User: My target is a mannose-6-phosphate isomerase of the cupin superfamily. How does this minibinder sit on it?

Target: MTIDFKDHGKEPYVFNIEDATMKNKNFRTTIWTGEKLQVTLMTIPPGDDIGLEVHKGIDQFLRVESGKGLCQMGPSEDNLNFEKEVNAEDVILVPADTWHNVTTLGEEPLKIYSIYAGPDHKPGTVHKTHEDAENDPDEQ

Starting design: DEEEKRFLKRVEKFIKKIKLLLAILKRYLKNGSSYSAPQYEAVAKYNLERVKRKYKRVEKEYKNDKKGKKLLKEMAELIKELEKIIKEFKKLMQ

The predicted pose of the binder on its target:
């Protein structure tokens, strides 16, 4: 069945997250926003990254569905003292208030999905490209 | 104006990100094996093109702006560093 790439939040929803993540064409697609969880899908072109960010008070789960990446985390944007290469089927767990980024290694896109322990992006947020995310006033 | 200030501030953040990336690439060249070298070279090449694209936009729209001139100078240096790193990766893979 064809995945409907919109925010299905506040409704019961069942979908295949591997299929959705592999078929996602946007840098970020928000697929479900609830009261305590937000699910997004990301496709990061070769050599690009998810963006250096910190989420106040929110733990984050990321699962690599395809591709290879370099994961960095740390206490400040100037001190990313944790660094590890990640591959398909790896999970990245980011503690609340931890600066982090993931850079796509190689010539294949990195395809991941992310679960935030609380809404982080506005419901329904879609960014077609990394530049769109950087230019989004709601992502300040 | 506010939009110009926001854009130039985003360019500053972009420059910081590229500097962090350069540190990663240099560390890999110094201490890494050659196994992942093509993957790190691809990262360097991709980001070289991003810096060049950002440079062209700032040059076109802000070349007479004091902050724009400063950012152009910083990006020119990043371009030189990325080009040097790409050459080092090519040597490593030979």
């Amino acid at each position: 069945m064809t995945i409907d790439f919109k925010d299905h939040g506040k409704e019961p929803y069942v979908f295949n997250i591997e299929d959705a993540t592999m078929k996602n064409k946007n840098f970020r697609t928000t697929i479900w926003t609830g009261e305590k969880l937000q699910v997004t899908l990301m496709t990061i072109p070769p050599g690009d990254d998810i963006g250096l960010e910190v989420h106040k008070g929110i733990d984050q789960f990321l699962r690599v569905e395809s591709g290879k990446g370099l994961c960095q985390m740390g206490p400040s944007e100037d001190n990313l003292n944790f660094e590890k290469e990640v591959n398909a089927e790896d999970v990245i767990l980011v503690p609340a208030d931890t600066w982090h980024n993931v850079t796509t290694l190689g010539e294949e896109p990195l395809k991941i999905y992310s679960i935030y322990a609380g809404p982080d992006h506005k419901p329904g947020t879609v960014h077609k490209t990394h530049e769109d995310a950087e230019n989004d006033p709601d992502e300040q | 104006d506010e939009e110009e200030k926001r854009f130039l501030k985003r360019v500053e953040k972009f420059i910081k990100k590229i500097k962090l990336l350069l540190a990663i690439l240099k560390r890999y060249l110094k201490n890494g094996s050659s196994y992942s070298a093509p993957q790190y070279e691809a990262v360097a090449k991709y980001n070289l093109e991003r810096v060049k694209r950002k440079y062209k936009r700032v040059e076109k729209e802000y070349k007479n702006d004091k902050k724009g001139k400063k950012l152009l100078k910083e990006m020119a240096e990043l371009i030189k560093e990325l080009e040097k790193i790409i050459k080092e990766f090519k040597k490593l893979m030979q």

Expert: Two helices face a largely acidic surface. On the first, binder R10, K17, I24 and R27 meet target N135, D49, L70/Q72 and E83, respectively. On the second, Q39, Y40, A42 and V43 gather around target T103 to G106, while Y46, N47 and R50 engage the target's P46 to D49 loop. All structures and binding outcomes here are computed predictions, not measurements.

User: Is A42K predicted to improve on this parent?

Expert: No, it is roughly equal. Alanine rests against target G106, whereas lysine forms a salt bridge with target E107. Packing is lost at binder I24, Q39 and V43, which may offset the new bridge.

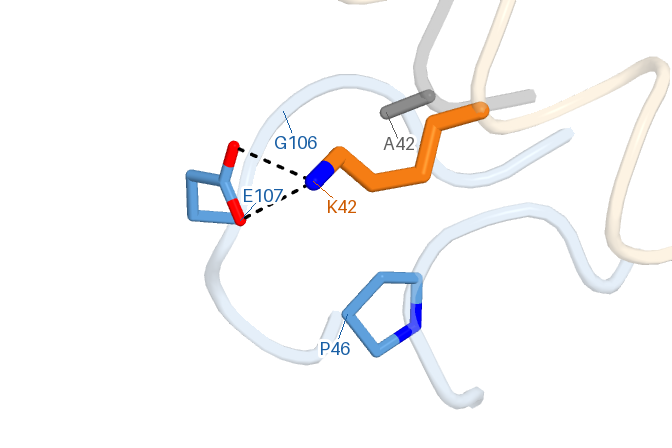
A42K near target P46, G106 and E107, with the old side chain gray, the new one orange and target residues blue. Here and below, any dashes link polar atoms that lie close in one sampled model; the text counts only contacts that most of the models share.

User: Is L20I/N47D tolerated without loss of affinity?

Expert: No, predicted affinity falls sharply, and no reliable pose emerges. In the parent, L20 grazes target L52 and E77, and N47 hydrogen-bonds to the backbone of target G47. Aspartate may suit that acidic loop poorly, but either edit could contribute.

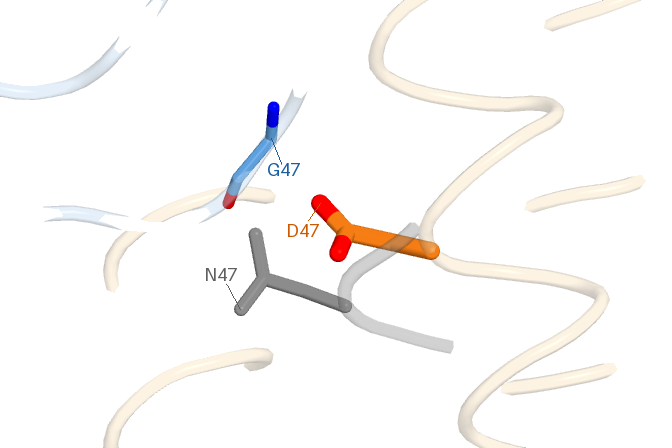
N47D beside target G47.

User: What is your verdict on R27M/Y40R?

Expert: Strongly unfavorable; predicted binding drops, and the binder's placement becomes uncertain. The edits remove the arginine that pairs with target E83 and the tyrosine that contacts target E85 and L105. Their individual effects are unresolved.

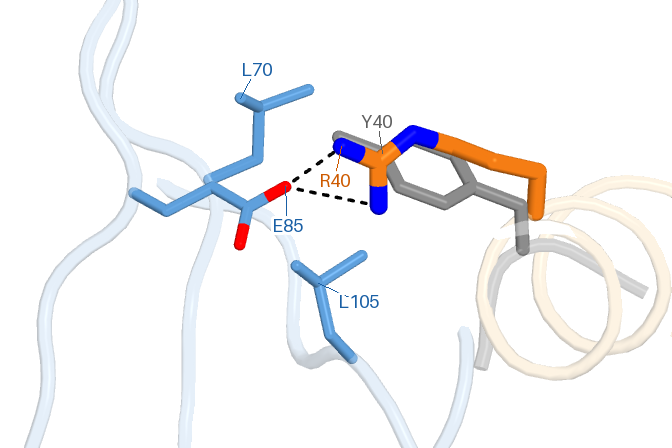
Y40R with target L70, E85 and L105.

User: Does N47L alone improve on the parent?

Expert: No, it is predicted to be a large step backward, with no dependable pose. Leucine is about asparagine's size, but its side chain cannot hydrogen-bond to the backbone of target G47, suggesting that this bond anchors the binder.

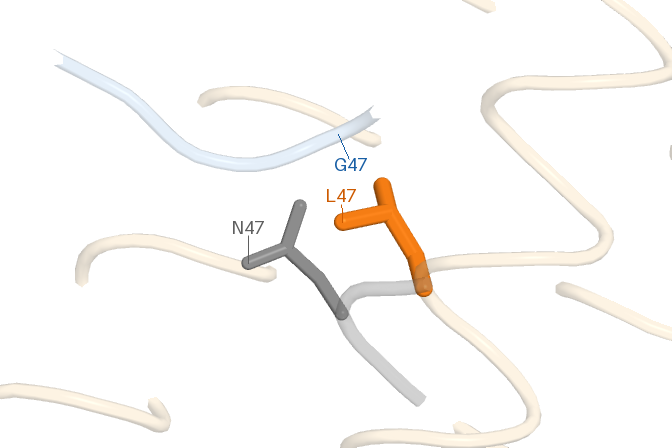
N47L beside target G47.

User: Is R27L/S36N tolerated?

Expert: Yes, with predicted affinity about unchanged. R27's salt bridge to target E83 and S36's hydrogen bond to target K68 both go. New contacts, including binder K13 with target L52, may compensate.

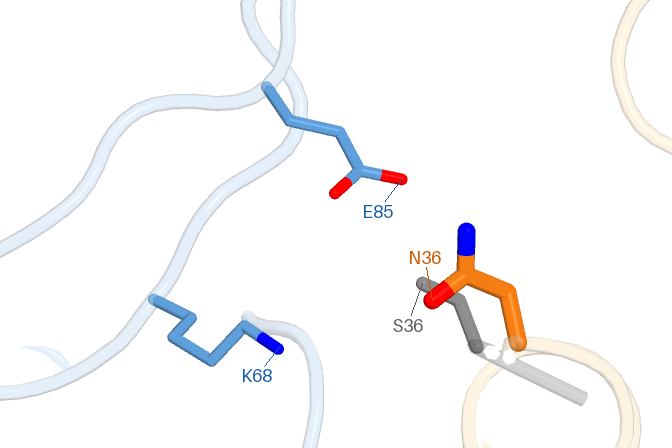
S36N with target K68 and E85.

User: How would you judge Y40A/R50H?

Expert: Neutral; modelled binding is flat. Y40 contacts target E85 and L105, and R50 pairs with target D48, D49 and E134, while neither replacement keeps a steady contact. The contacts do not explain why this costs so little.

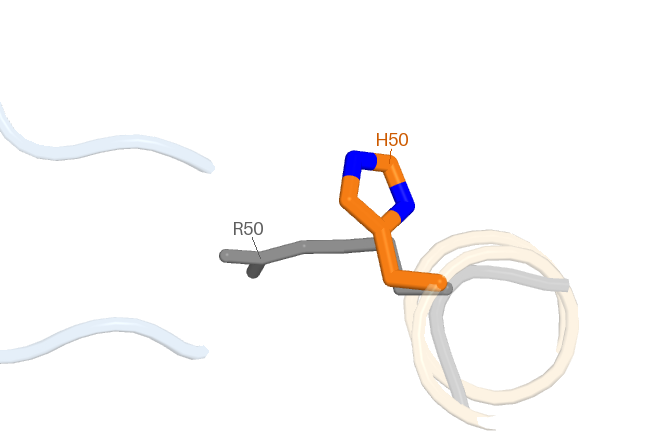
R50H, with the old binder laid onto the new pose.

User: Is R27A/V43Y expected to beat the parent?

Expert: No, it is far worse and cannot be placed reliably. V43 fits against target G47, T103 and L105, where tyrosine may be too bulky. An earlier candidate tolerates losing R27's bridge, so suspicion falls on V43Y, though it is not tested alone.

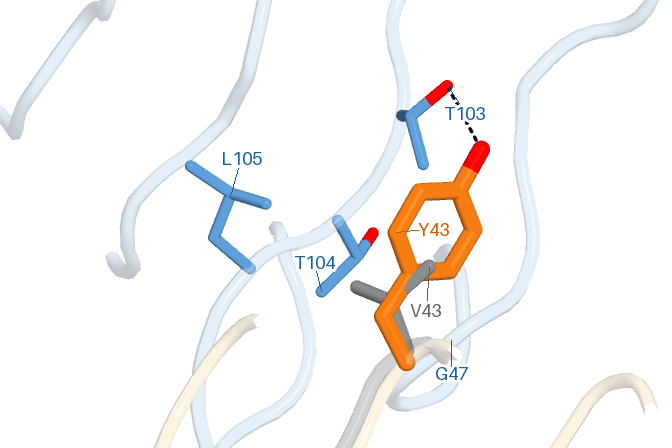
V43Y among target G47, T103, T104 and L105.

User: Does R10K/Y40D preserve affinity?

Expert: No, predicted affinity declines, and the pose is uncertain. The parent's R10 hydrogen-bonds to target N135, and its Y40 to target E85. Since the Y40A candidate holds up, repulsion between aspartate and E85 seems likelier than a need for the ring, although R10K may contribute.

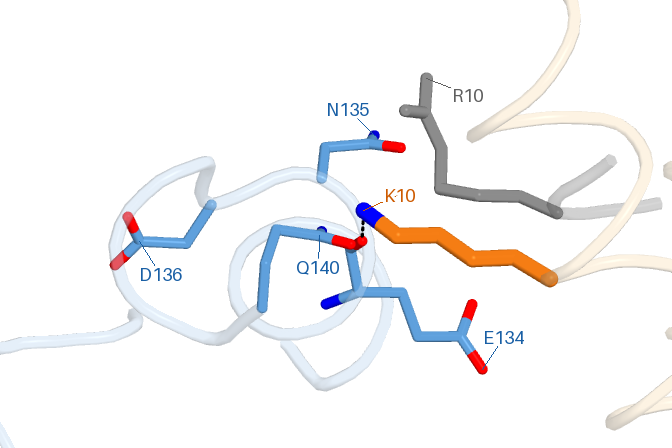
R10K near target E134, N135, D136 and Q140.

User: What verdict does R6V get?

Expert: Neutral; predicted binding stays level. Neither side chain makes a lasting target contact from this spot early in the first helix. The starting design remains the parent.

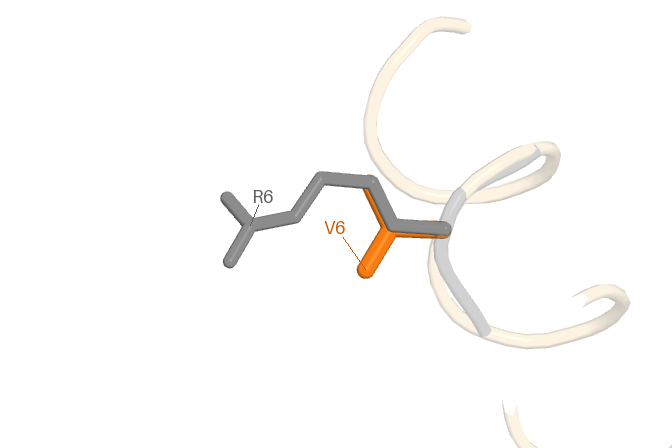
R6V, with the old binder overlaid on the new pose.

User: Is R10L/A42R an improvement?

Expert: Yes, a large predicted improvement, and it becomes the parent. Where alanine simply rests on target G106, R42 hydrogen-bonds to the backbone of target L105 and G106 and lies against E107. L10 gives up the hydrogen bond to target N135. Elsewhere, binder L20 gains target D78 and binder Y28 gains target L70 and E83, though Y40 loses its hydrogen bond. Arginine's hold on the backbone is a plausible cause, but neither edit is isolated.

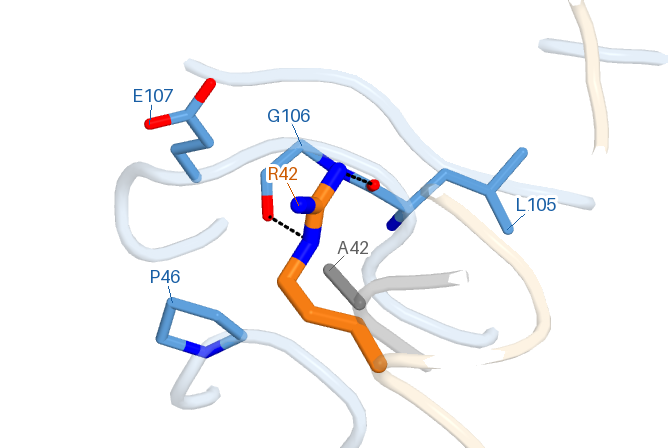
A42R with target P46, L105, G106 and E107.

User: Is L20E tolerated?

Expert: No, much of the predicted affinity is lost. Leucine lies against target E77 and D78. Glutamate still touches D78 but brings a negative charge close to it, so repulsion is the likely problem.

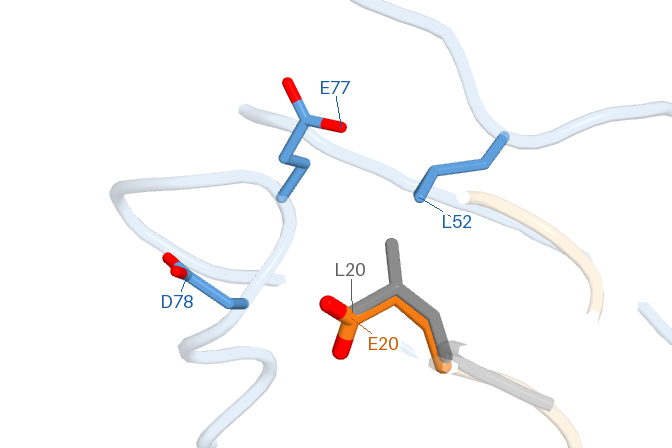
L20E near target L52, E77 and D78.

User: What is the verdict on I24M?

Expert: Favorable; predicted binding rises, and the edit is carried forward. Isoleucine only brushes target Q72, while methionine brushes both L70 and Q72, and binder R42 gains packing on target G106. The longer, flexible chain may fit better, though such light contacts explain little.

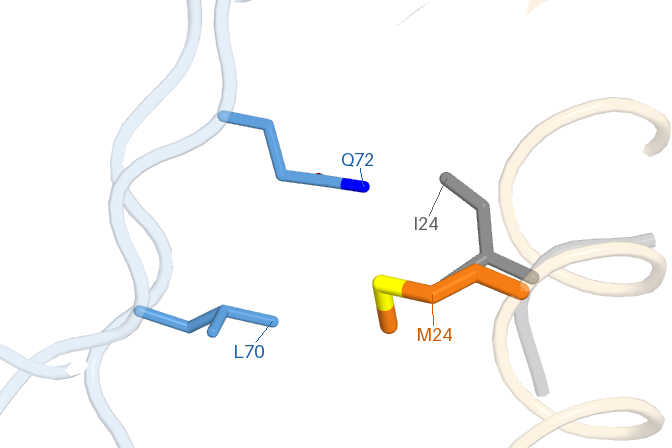
I24M beside target L70 and Q72.

User: Does L20Y/V43P improve on this parent?

Expert: No, it is a predicted step backward. Tyrosine trades target E77 for L80 while keeping D78. Proline retains valine's contact with target T103 and adds G47, but binder Q39 loses target K68 and L105. Proline may distort the second helix, although the larger tyrosine could also shift the binder.

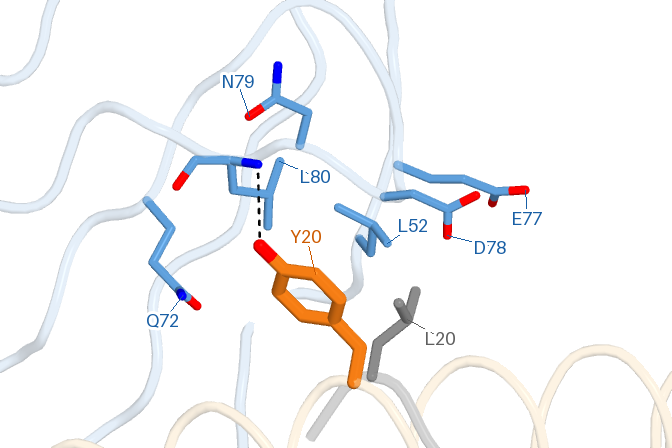
L20Y with nearby target residues, including E77, D78 and L80.

User: Can the binder take K54R without losing affinity?

Expert: Yes, predicted affinity is about the same, so the parent stays. Lysine lightly touches target E131, E134 and N135, while arginine bridges to both glutamates. Competition from water may leave those bridges little net value.

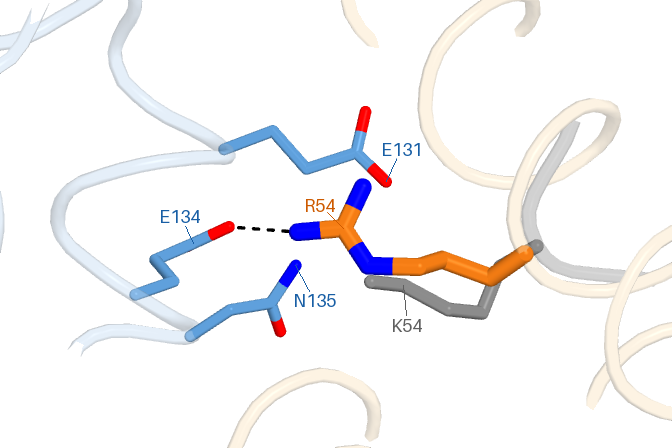
K54R near target E131, E134 and N135.

User: How do you rate L20S/Q39D?

Expert: Neutral; computed binding is flat. Serine gives up leucine's packing on target E77 and D78. Aspartate turns glutamine's hydrogen bond with target K68 into a salt bridge and adds a bond to the backbone of target G106. Gains and losses may cancel.

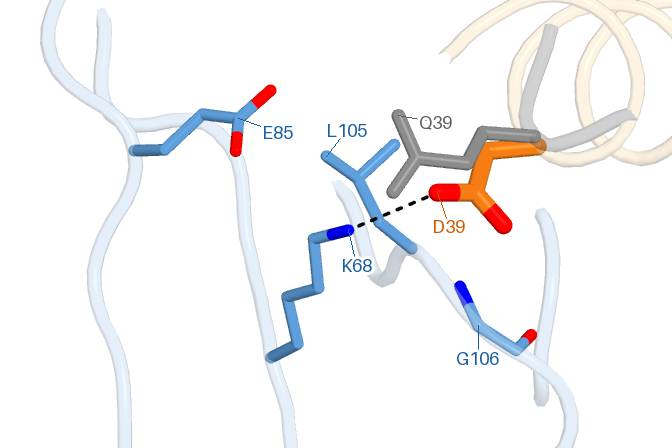
Q39D with target K68, E85, L105 and G106.

User: Is K17R/Y28K predicted to do better than the parent?

Expert: Yes, it is an improvement, and both edits are kept. K17 only skims target L52, whereas R17 packs against it, hydrogen-bonds to its backbone and pairs with target E77. K28 replaces tyrosine's contacts at target L70 and E83 with a salt bridge to E83, and binder M24 settles onto L70. Both new side chains suit their acidic neighbors, so either could be responsible.

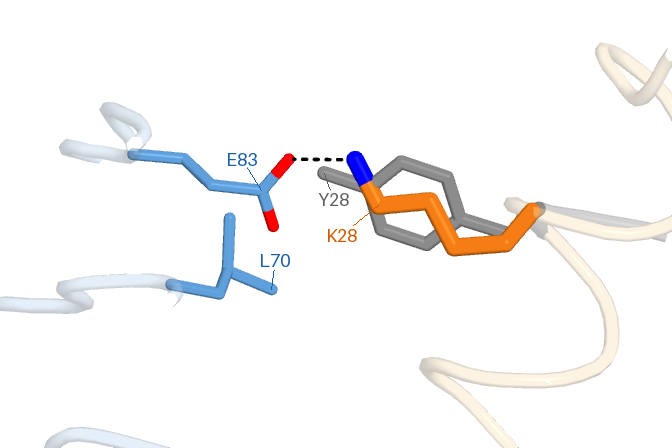
Y28K beside target L70 and E83.

User: Is S36R tolerated?

Expert: No, predicted affinity drops. Serine has no steady contact in this parent. Arginine gains a salt bridge to target E85, but binder Q39 loses its hydrogen bond to target K68, perhaps because the added positive charge displaces that lysine.

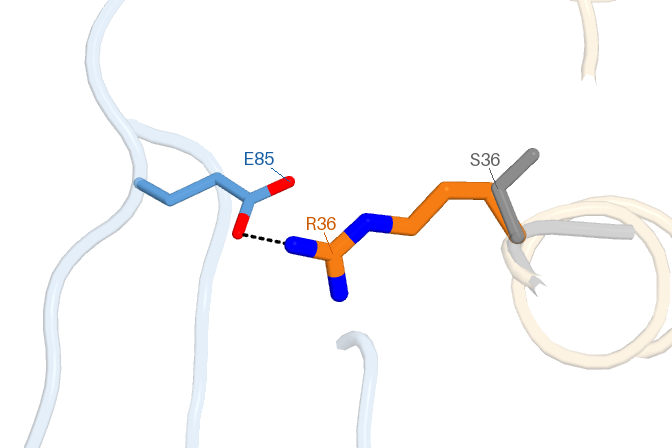
S36R beside target E85.

User: Which design comes out best overall?

Expert: The one carrying R10L/K17R/I24M/Y28K/A42R. It is predicted to bind far better than the start, with a confidently modelled interface.

Final design: DEEEKRFLKLVEKFIKRIKLLLAMLKRKLKNGSSYSAPQYERVAKYNLERVKRKYKRVEKEYKNDKKGKKLLKEMAELIKELEKIIKEFKKLMQ

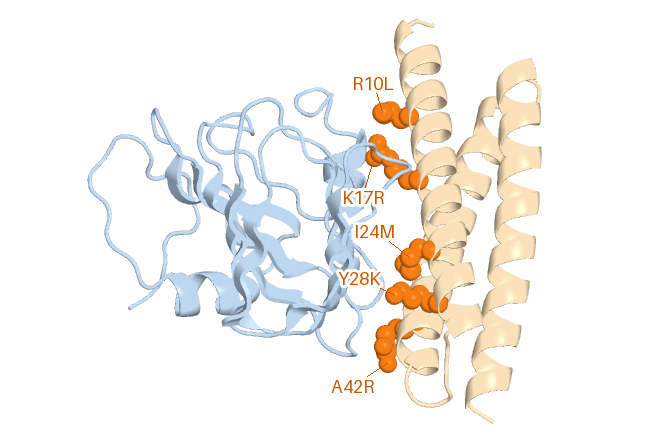
The final complex, with the target pale blue, the binder pale orange and side chains that differ from the start as orange spheres.

User: What does this target want from a binder?

Expert: On the binder's second helix, the predictions favor hydrogen bonds to the target's loop backbones: asparagine at 47 for target G47 and, probably, arginine at 42 for target L105. Compact V43 sits between those loops, flanked by Q39 at target K68 and the untested Y46 at target D48.

On the first helix, they favor an uncharged residue at 20, methionine at 24 against target L70, and the pairing of R17 and K28, which face target E77 and E83.

They argue against glutamate at binder position 20, leucine at 47 and arginine at 36. Paired edits also cast doubt on aspartate at 40 or 47, arginine at 40, and tyrosine or proline at 43. Extra salt bridges alone do not ensure better predicted binding, so the favored design combines complementary charge with backbone hydrogen bonds and a close fit.